# A nanobody against a Nitrospirota ribonuclease P protein

Let us begin with a lysine. It sits on a target loop just beyond the end of a helix, offering a positive charge beside a patch of leucines. Our target is the protein component of ribonuclease P from Nitrospirota, and our binder is a nanobody. Every structure and binding outcome we discuss is a computational estimate, and none has been measured.

The target sequence: MVEGLLKTEEPKGESGFRPPKVTLKRLTRPEIRNVFEKGRKVLSSAFVLFFIESRASTPPSYSIQVKKKLGTAAERNRTKRIFREALQRHKLLLKGYQLILIPRSDSKGIGLNDAVDQVMKIFLGMQRKK

The starting nanobody: QVQLQESGGGLVQAGGSLRLSCAASGTIFTNYYDGWYRQAPGKQREWVAGIDSDGDIEYADFVKGRFTISRDNAKNTVFLQMNSLKPEDTAVYYCNRLDQSRIGQNAPWGKGTQVTVSS

A model of the two together, with the target as the first chain:
Amino acid sequence: MVEGLLKTEEPKGESGFRPPKVTLKRLTRPEIRNVFEKGRKVLSSAFVLFFIESRASTPPSYSIQVKKKLGTAAERNRTKRIFREALQRHKLLLKGYQLILIPRSDSKGIGLNDAVDQVMKIFLGMQRKK
Amino acid sequence: QVQLQESGGGLVQAGGSLRLSCAASGTIFTNYYDGWYRQAPGKQREWVAGIDSDGDIEYADFVKGRFTISRDNAKNTVFLQMNSLKPEDTAVYYCNRLDQSRIGQNAPWGKGTQVTVSS
């Protein structure tokens, strides 16, 4: 009946669950300074991203810097948590980068799916120029 | 520049399976990321699964073990095996290969391949 579907040409196709092999790391203070001084800047509708390519295949490193004018402490903490999770969803995409994400004030109500999509769009070249 | 061609879409009943293929041609990057994405009418394109040049794999939460991404390096082809399909999986599916050294460059999207799941 389905006997022919058990043989694959790829490594053993277990269930979709596997422990993560890549983890996000926090930038150190010197690394934050370096990204601001020498990195590139890109814009999305939800945030500003500063970034620099460091080393191929290294775990991604990040800082999320939510400005006080974005909102209340609760709103700032929620925004930071959402963008941290969005970066986690794309950790393989982010390998080899050091990045600083600064949410725009009008993104304080952003949902997780929208944040994930905005991070993806930066890599896929859908960002505004300048 | 890498060119990608999606194929394998079609019409299938709920609970069915499809295998999507993404054939890559052109320049081979040393550090790259292959992704599958989908877009339903009126919605934004959303990430489905990814596999990097080291072979590490990630899936979106909604996949829940139903889809499997894989790559045949000899054929330079990425696959998405989709099982237990649901009507909400109906979308145009796209693949894309990103050079991980060039964040923010425009990615060439192909025309995609339509997947339609009937109830």

We number each chain sequentially, without an antibody numbering scheme. That lysine is the target's Lys95, and the nanobody initially meets it with Asp52, Asp54 and Asp56 of CDR2. Nanobody CDR3 and framework residues cover a neighboring hydrophobic surface. All replacements are in the nanobody, and each variant is compared with the current lead, the best design so far.

## Gln100Lys and Gln105Val

Both positions are in CDR3. Gln100 hydrogen-bonds to the backbone of target Leu92 and Leu93, and through its own backbone to target Tyr97. Gln105 only grazes target Gln127.

Together, the replacements are predicted to stabilize the complex, and this variant becomes the current lead. The pose shifts, and Lys100 keeps the glutamine's bonds while adding one to the backbone of target Lys95. Val105 finds no lasting partner. An ammonium group should suit the carbonyl oxygens exposed at a helix end, although we cannot separate the two replacements' contributions.

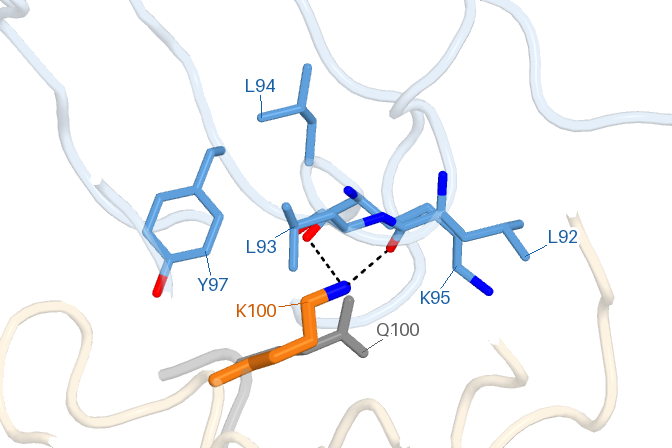
Gln100Lys beside target Leu92, Leu93, Lys95 and Tyr97, with the old side chain gray, the new one orange and target residues blue. The close-ups each come from a single predicted structure, whose polar contacts are dashed; the text follows the consensus of the predictions, so the two can differ.

## Asn31Phe

In CDR1, Asn31 rests against target Ala56. With phenylalanine here, predicted stability is essentially unchanged, so we keep the current lead. The pose moves, but the ring meets the same alanine, which probably offers too little surface to reward a larger side chain.

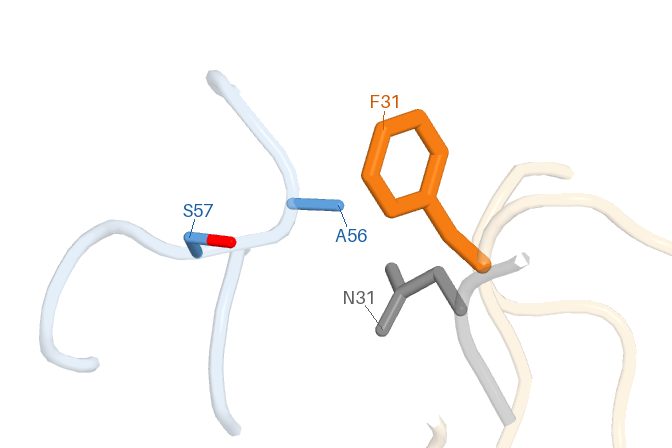
Asn31Phe near target Ala56 and Ser57.

## Lys100Glu

Now we reverse the charge of Lys100, which bonds to the target backbone at Leu92, Leu93 and Lys95.

This is predicted to destabilize the complex severely, and the lysine stays. No reliable binding arrangement emerges, so we have no new contacts to inspect. A carboxylate cannot donate hydrogen bonds and would plausibly repel those carbonyl oxygens.

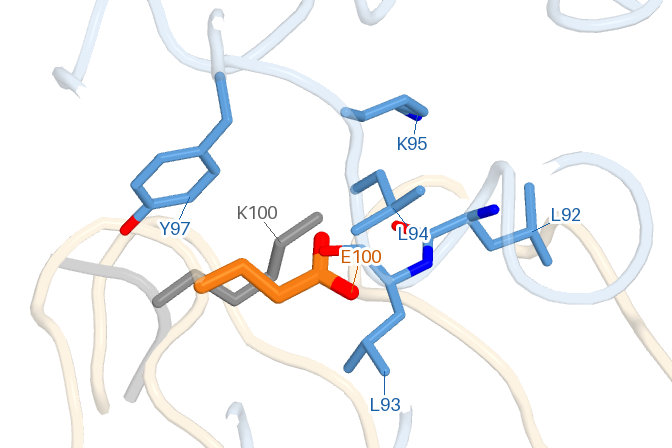
Lys100Glu, overlaid on the earlier pose, with target residues Leu92 through Lys95 and Tyr97.

## Ile57Thr

Ile57, in CDR2, makes only glancing contact with target Leu92. Threonine is predicted to stabilize the complex greatly, giving us a new current lead.

Thr57 itself still just brushes Leu92, but the nanobody repositions. Its Tyr33 gains contact with target Met120, and its Trp47 with target Val116, while its Glu46 approaches the like-charged target Asp117. Meanwhile, the nanobody gives up Asn31's packing against target Ala56, Asp54's hydrogen bond to target Ser57, and Asp56's salt bridge to target Lys95. Better hydrophobic seating may outweigh these costs, though the contacts do not tell us why threonine encourages it.

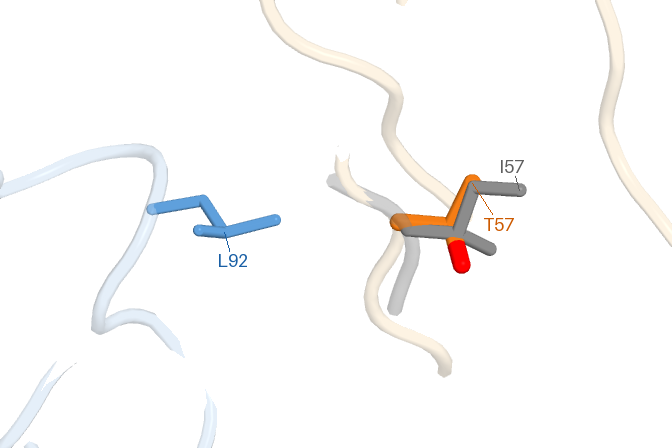
Ile57Thr beside target Leu92.

## Asn106Leu

Asn106, in CDR3, lies at the fringe of target Leu124. The leucine variant is predicted to destabilize the complex and is set aside. Leu106 does settle against Leu124, so the contacts leave the loss unexplained. Perhaps asparagine better supports the loop's shape.

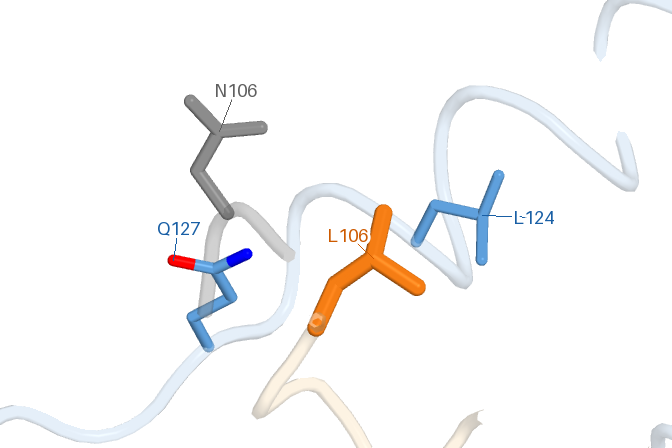
Asn106Leu near target Leu124 and Gln127, with the old binder overlaid on the new pose.

## Asp54Glu and Val105Thr

Asp54 forms a salt bridge with target Lys95, while Val105 now skims target Phe123. The pair makes no appreciable difference to predicted stability, and the current lead stands.

Glu54 preserves the bridge, Thr105 remains peripheral, and nanobody Asn31 regains its contact with target Ala56. The flexible lysine can apparently accommodate either length of acid.

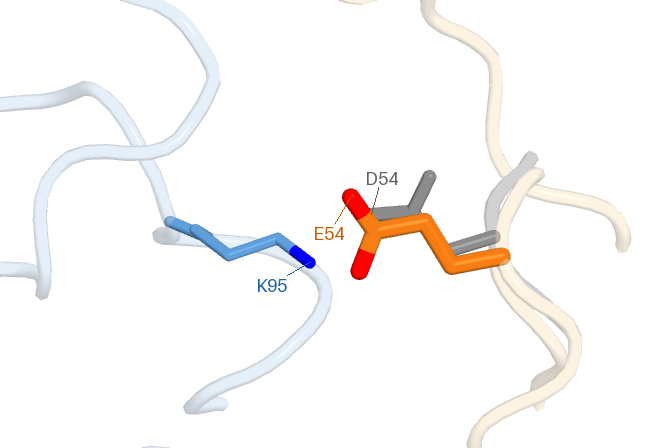
Asp54Glu with target Lys95.

## Asn31His

In the current lead, Asn31 only brushes target Glu53 and Ala56. Histidine is predicted neither to stabilize nor to destabilize the complex, and we do not keep it. It sits more snugly against Ala56, but, as with phenylalanine, this edge contact seems to matter little.

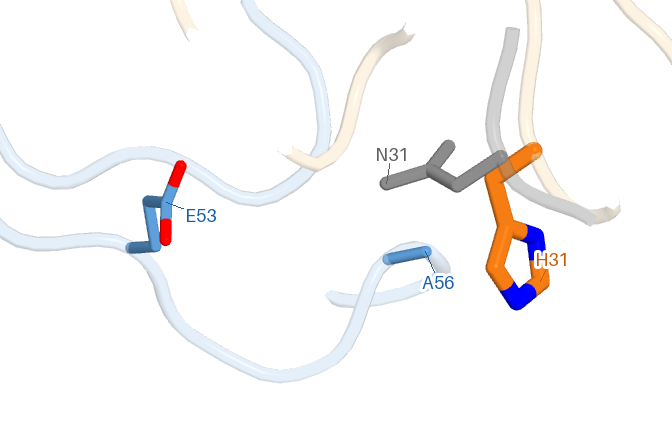
Asn31His near target Glu53 and Ala56.

## Asp56Ile and Glu58Gln

These CDR2 acids both lean on target Leu92. Glu58 also contacts target His90 and hydrogen-bonds to the backbone of Lys91, Leu92 and Leu93.

Replacing both is predicted to destabilize the complex sharply, so both acids stay. Ile56 touches target Pro20 and Leu92, while Gln58 bonds to the backbone of target Arg89 and Leu92, abandoning Lys91 and Leu93. Nanobody Tyr33 and Trp47 also lose target Met120 and Val116, respectively. The acids may help hold the favorable seating, but we cannot say which matters more.

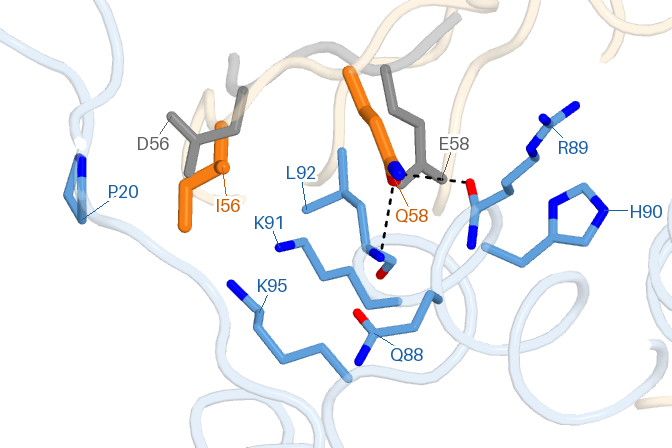
Asp56Ile and Glu58Gln with target Pro20, residues Gln88 through Leu92, and Lys95.

## Asp54Tyr

We return to Asp54 and its salt bridge with target Lys95, this time trying an aromatic ring. A large destabilization is predicted, and the current lead is unchanged. Tyr54 hardly reaches the lysine. Since the glutamate variant is tolerated, losing the negative charge is the likely cause, though bulk may contribute.

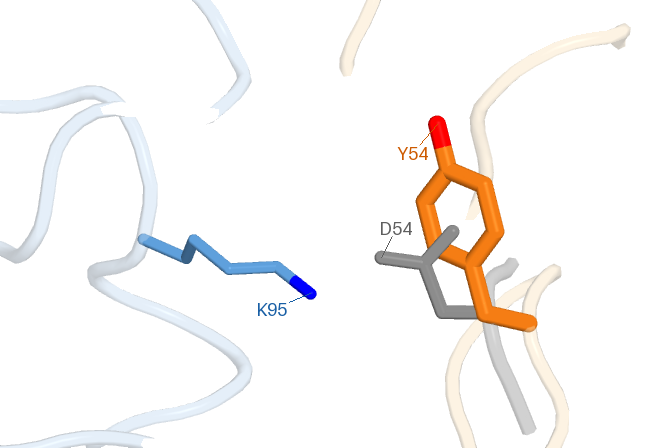
Asp54Tyr with target Lys95.

## Asp52Tyr and Lys100Tyr

Asp52 also pairs with target Lys95. Lys100 bonds to the backbone around that lysine and lies against target Leu93.

The double tyrosine variant is predicted to destabilize the complex heavily and is dropped. Its placement on the target is too uncertain to interpret. Losing either the salt bridge or the ammonium group could be responsible, as could crowding by the rings.

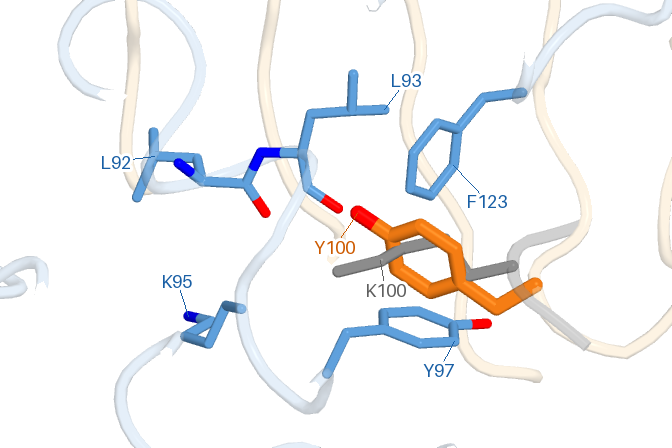
Lys100Tyr, overlaid on the earlier pose, with target Leu92, Leu93, Lys95, Tyr97 and Phe123.

## Gly104Ala

Gly104, in CDR3, passes lightly over target Ile122, Phe123 and Gly125. Adding a methyl group is predicted to destabilize the complex, so glycine remains. Ala104 actually gains a backbone-to-backbone hydrogen bond with Phe123. The contacts do not explain the penalty, but the loop may need glycine's conformational freedom.

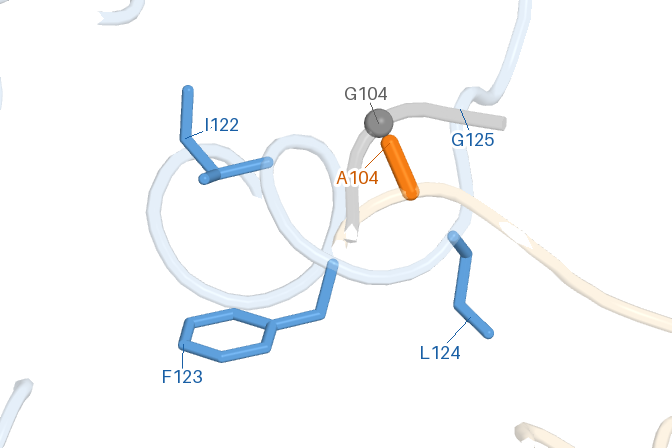
Gly104Ala beside target residues Ile122 through Gly125.

## Tyr33Arg and Gly104Ala

Here the alanine at Gly104, next to target Phe123, is combined with a CDR1 replacement. Tyr33 nestles against target Leu92, Leu93 and Met120.

The prediction is a severe destabilization, with no dependable pose, and we keep neither replacement. Alanine alone does less damage, which implicates arginine in the additional loss. Its charge is probably a poor fit for this hydrophobic patch.

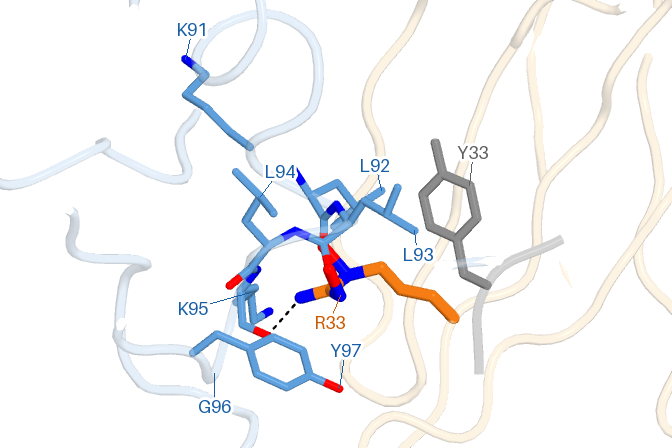
Tyr33Arg with target residues Lys91 through Tyr97.

## Arg102Phe and Ile103Val

In CDR3, Arg102 has no consistent target partner, whereas Ile103 fits among target Phe51, Tyr97, Ile122 and Phe123.

This variant is predicted to destabilize the complex markedly and goes no further. Phe102 finds no partner either, and Val103 leaves the cluster, merely grazing target Arg40. Nanobody Lys100 loses its backbone bond to target Tyr97. Nanobody Leu98 and Asn106 pick up target Gln127 and Arg128, respectively, suggesting a displaced loop, which either replacement could cause.

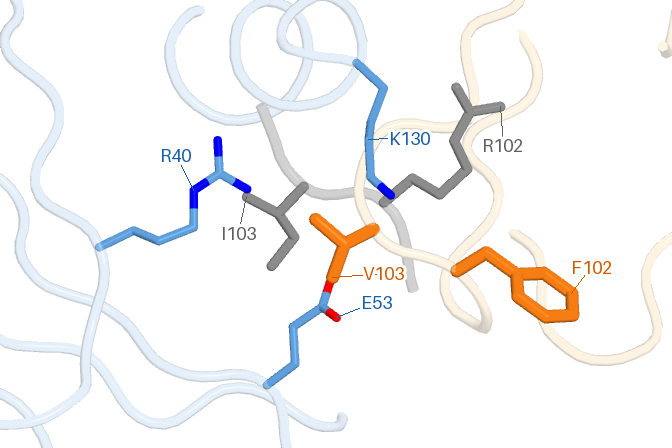
Arg102Phe and Ile103Val near target Arg40, Glu53 and Lys130, with the old binder overlaid on the new pose.

## Thr57Ile and Asn106Pro

Thr57 lightly contacts target Leu92, and Asn106 lightly contacts target Leu124. Together, isoleucine and proline are predicted to destabilize the complex greatly, so the current lead holds.

Both new residues remain marginal. Nanobody Asp54 and Asp56 recover their earlier bonds to target Ser57 and Lys95, respectively. However, nanobody Trp47 loses a backbone hydrogen bond to target Asp117, and Glu58 loses its bond to the target's Leu93 backbone. This looks like a return toward the earlier seating, with proline's share unknown.

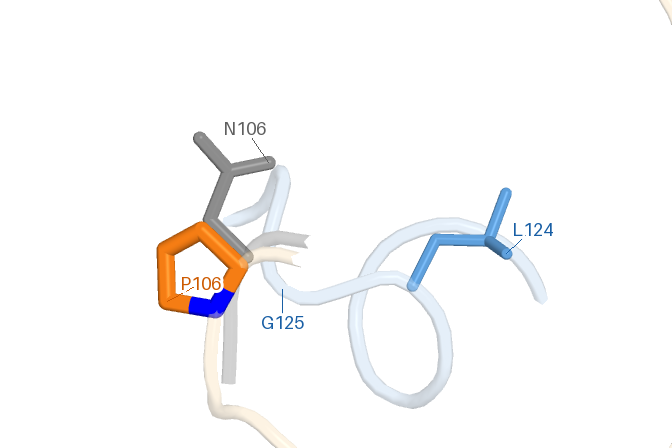
Asn106Pro near target Leu124 and Gly125, with the old binder overlaid on the new pose.

## Lys100Arg and Ile103Val

These conservative replacements alter Lys100, with its bonds to the target backbone, and Ile103, in the target's aromatic cluster. They are predicted to destabilize the complex substantially, and neither is kept.

Arg100 retains the bonds to target Leu92 and Tyr97, loses those to Leu93 and Lys95, and brings its charge close to that of Lys95. Val103 gains a backbone bond to target Arg40 and keeps most hydrophobic neighbors, but loses Ile122. Exact shape may matter at both positions, although neither replacement is tested alone.

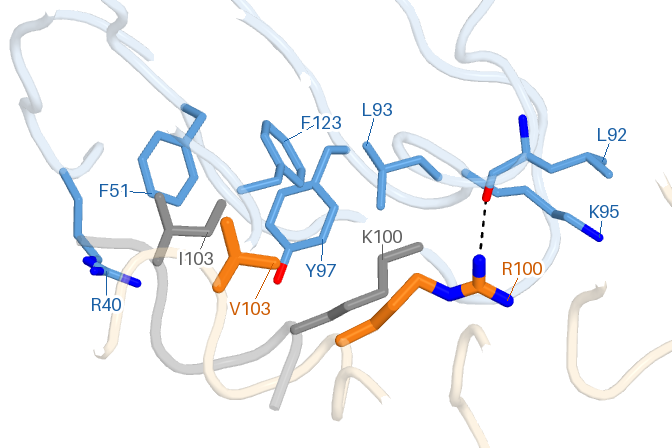
Lys100Arg and Ile103Val with target Arg40, Phe51, Leu92, Leu93, Lys95, Tyr97 and Phe123.

## Thr57Ile and Val105Thr

Thr57 sits at the edge of target Leu92, and Val105 at the edge of target Phe123. Again the prediction is a large destabilization, and we retain the current lead.

Ile57 skims target Pro20 and Leu92, and Thr105 skims Leu124 and Gly125. Nanobody Asp54 and Asp56 regain their earlier bonds, while Trp47 loses its bond to target Asp117 and Glu58 its bond to the Lys91 backbone. Isoleucine is the likelier cause, since position 57 has a large effect alone and Thr105 is tolerated alongside Glu54.

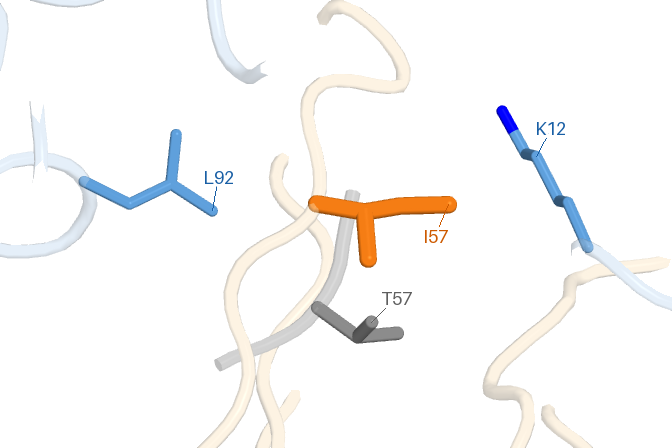
Thr57Ile with target Lys12 and Leu92.

## What this target wants

Our best design carries Ile57Thr, Gln100Lys and Gln105Val. It has a confidently modelled interface and is predicted to form a far more stable complex than the starting nanobody.

Its sequence: QVQLQESGGGLVQAGGSLRLSCAASGTIFTNYYDGWYRQAPGKQREWVAGIDSDGDTEYADFVKGRFTISRDNAKNTVFLQMNSLKPEDTAVYYCNRLDKSRIGVNAPWGKGTQVTVSS

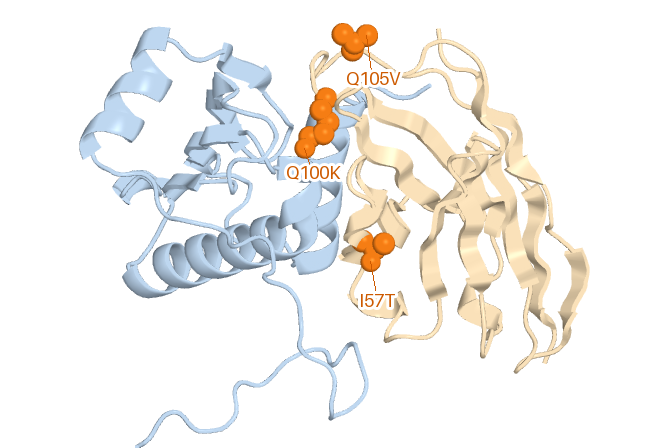
The final complex, with the target pale blue, the nanobody pale orange and side chains that differ from the start as orange spheres.

The predictions favor a binder that serves both the charge of target Lys95 and the backbone around it. That means acids at nanobody positions 52 and 54 and a lysine at 100, with Asp56 and Glu58 retained beside target Leu92. They also favor threonine over isoleucine at 57, apparently for its effect on the whole pose.

On the hydrophobic surface, they favor keeping nanobody Tyr33 against target Leu92, Leu93 and Met120, and nanobody Ile103 among target Phe51, Tyr97, Ile122 and Phe123. Framework residues Tyr37, Trp47 and Trp109 extend this coverage, though no variant tests them.

Nanobody position 31 appears tolerant, and 105 may be too. The predictions argue against an acid at 100, tyrosine at 54, arginine at 33, alanine at 104 and leucine at 106. As those last two show, an added contact does not by itself improve predicted binding.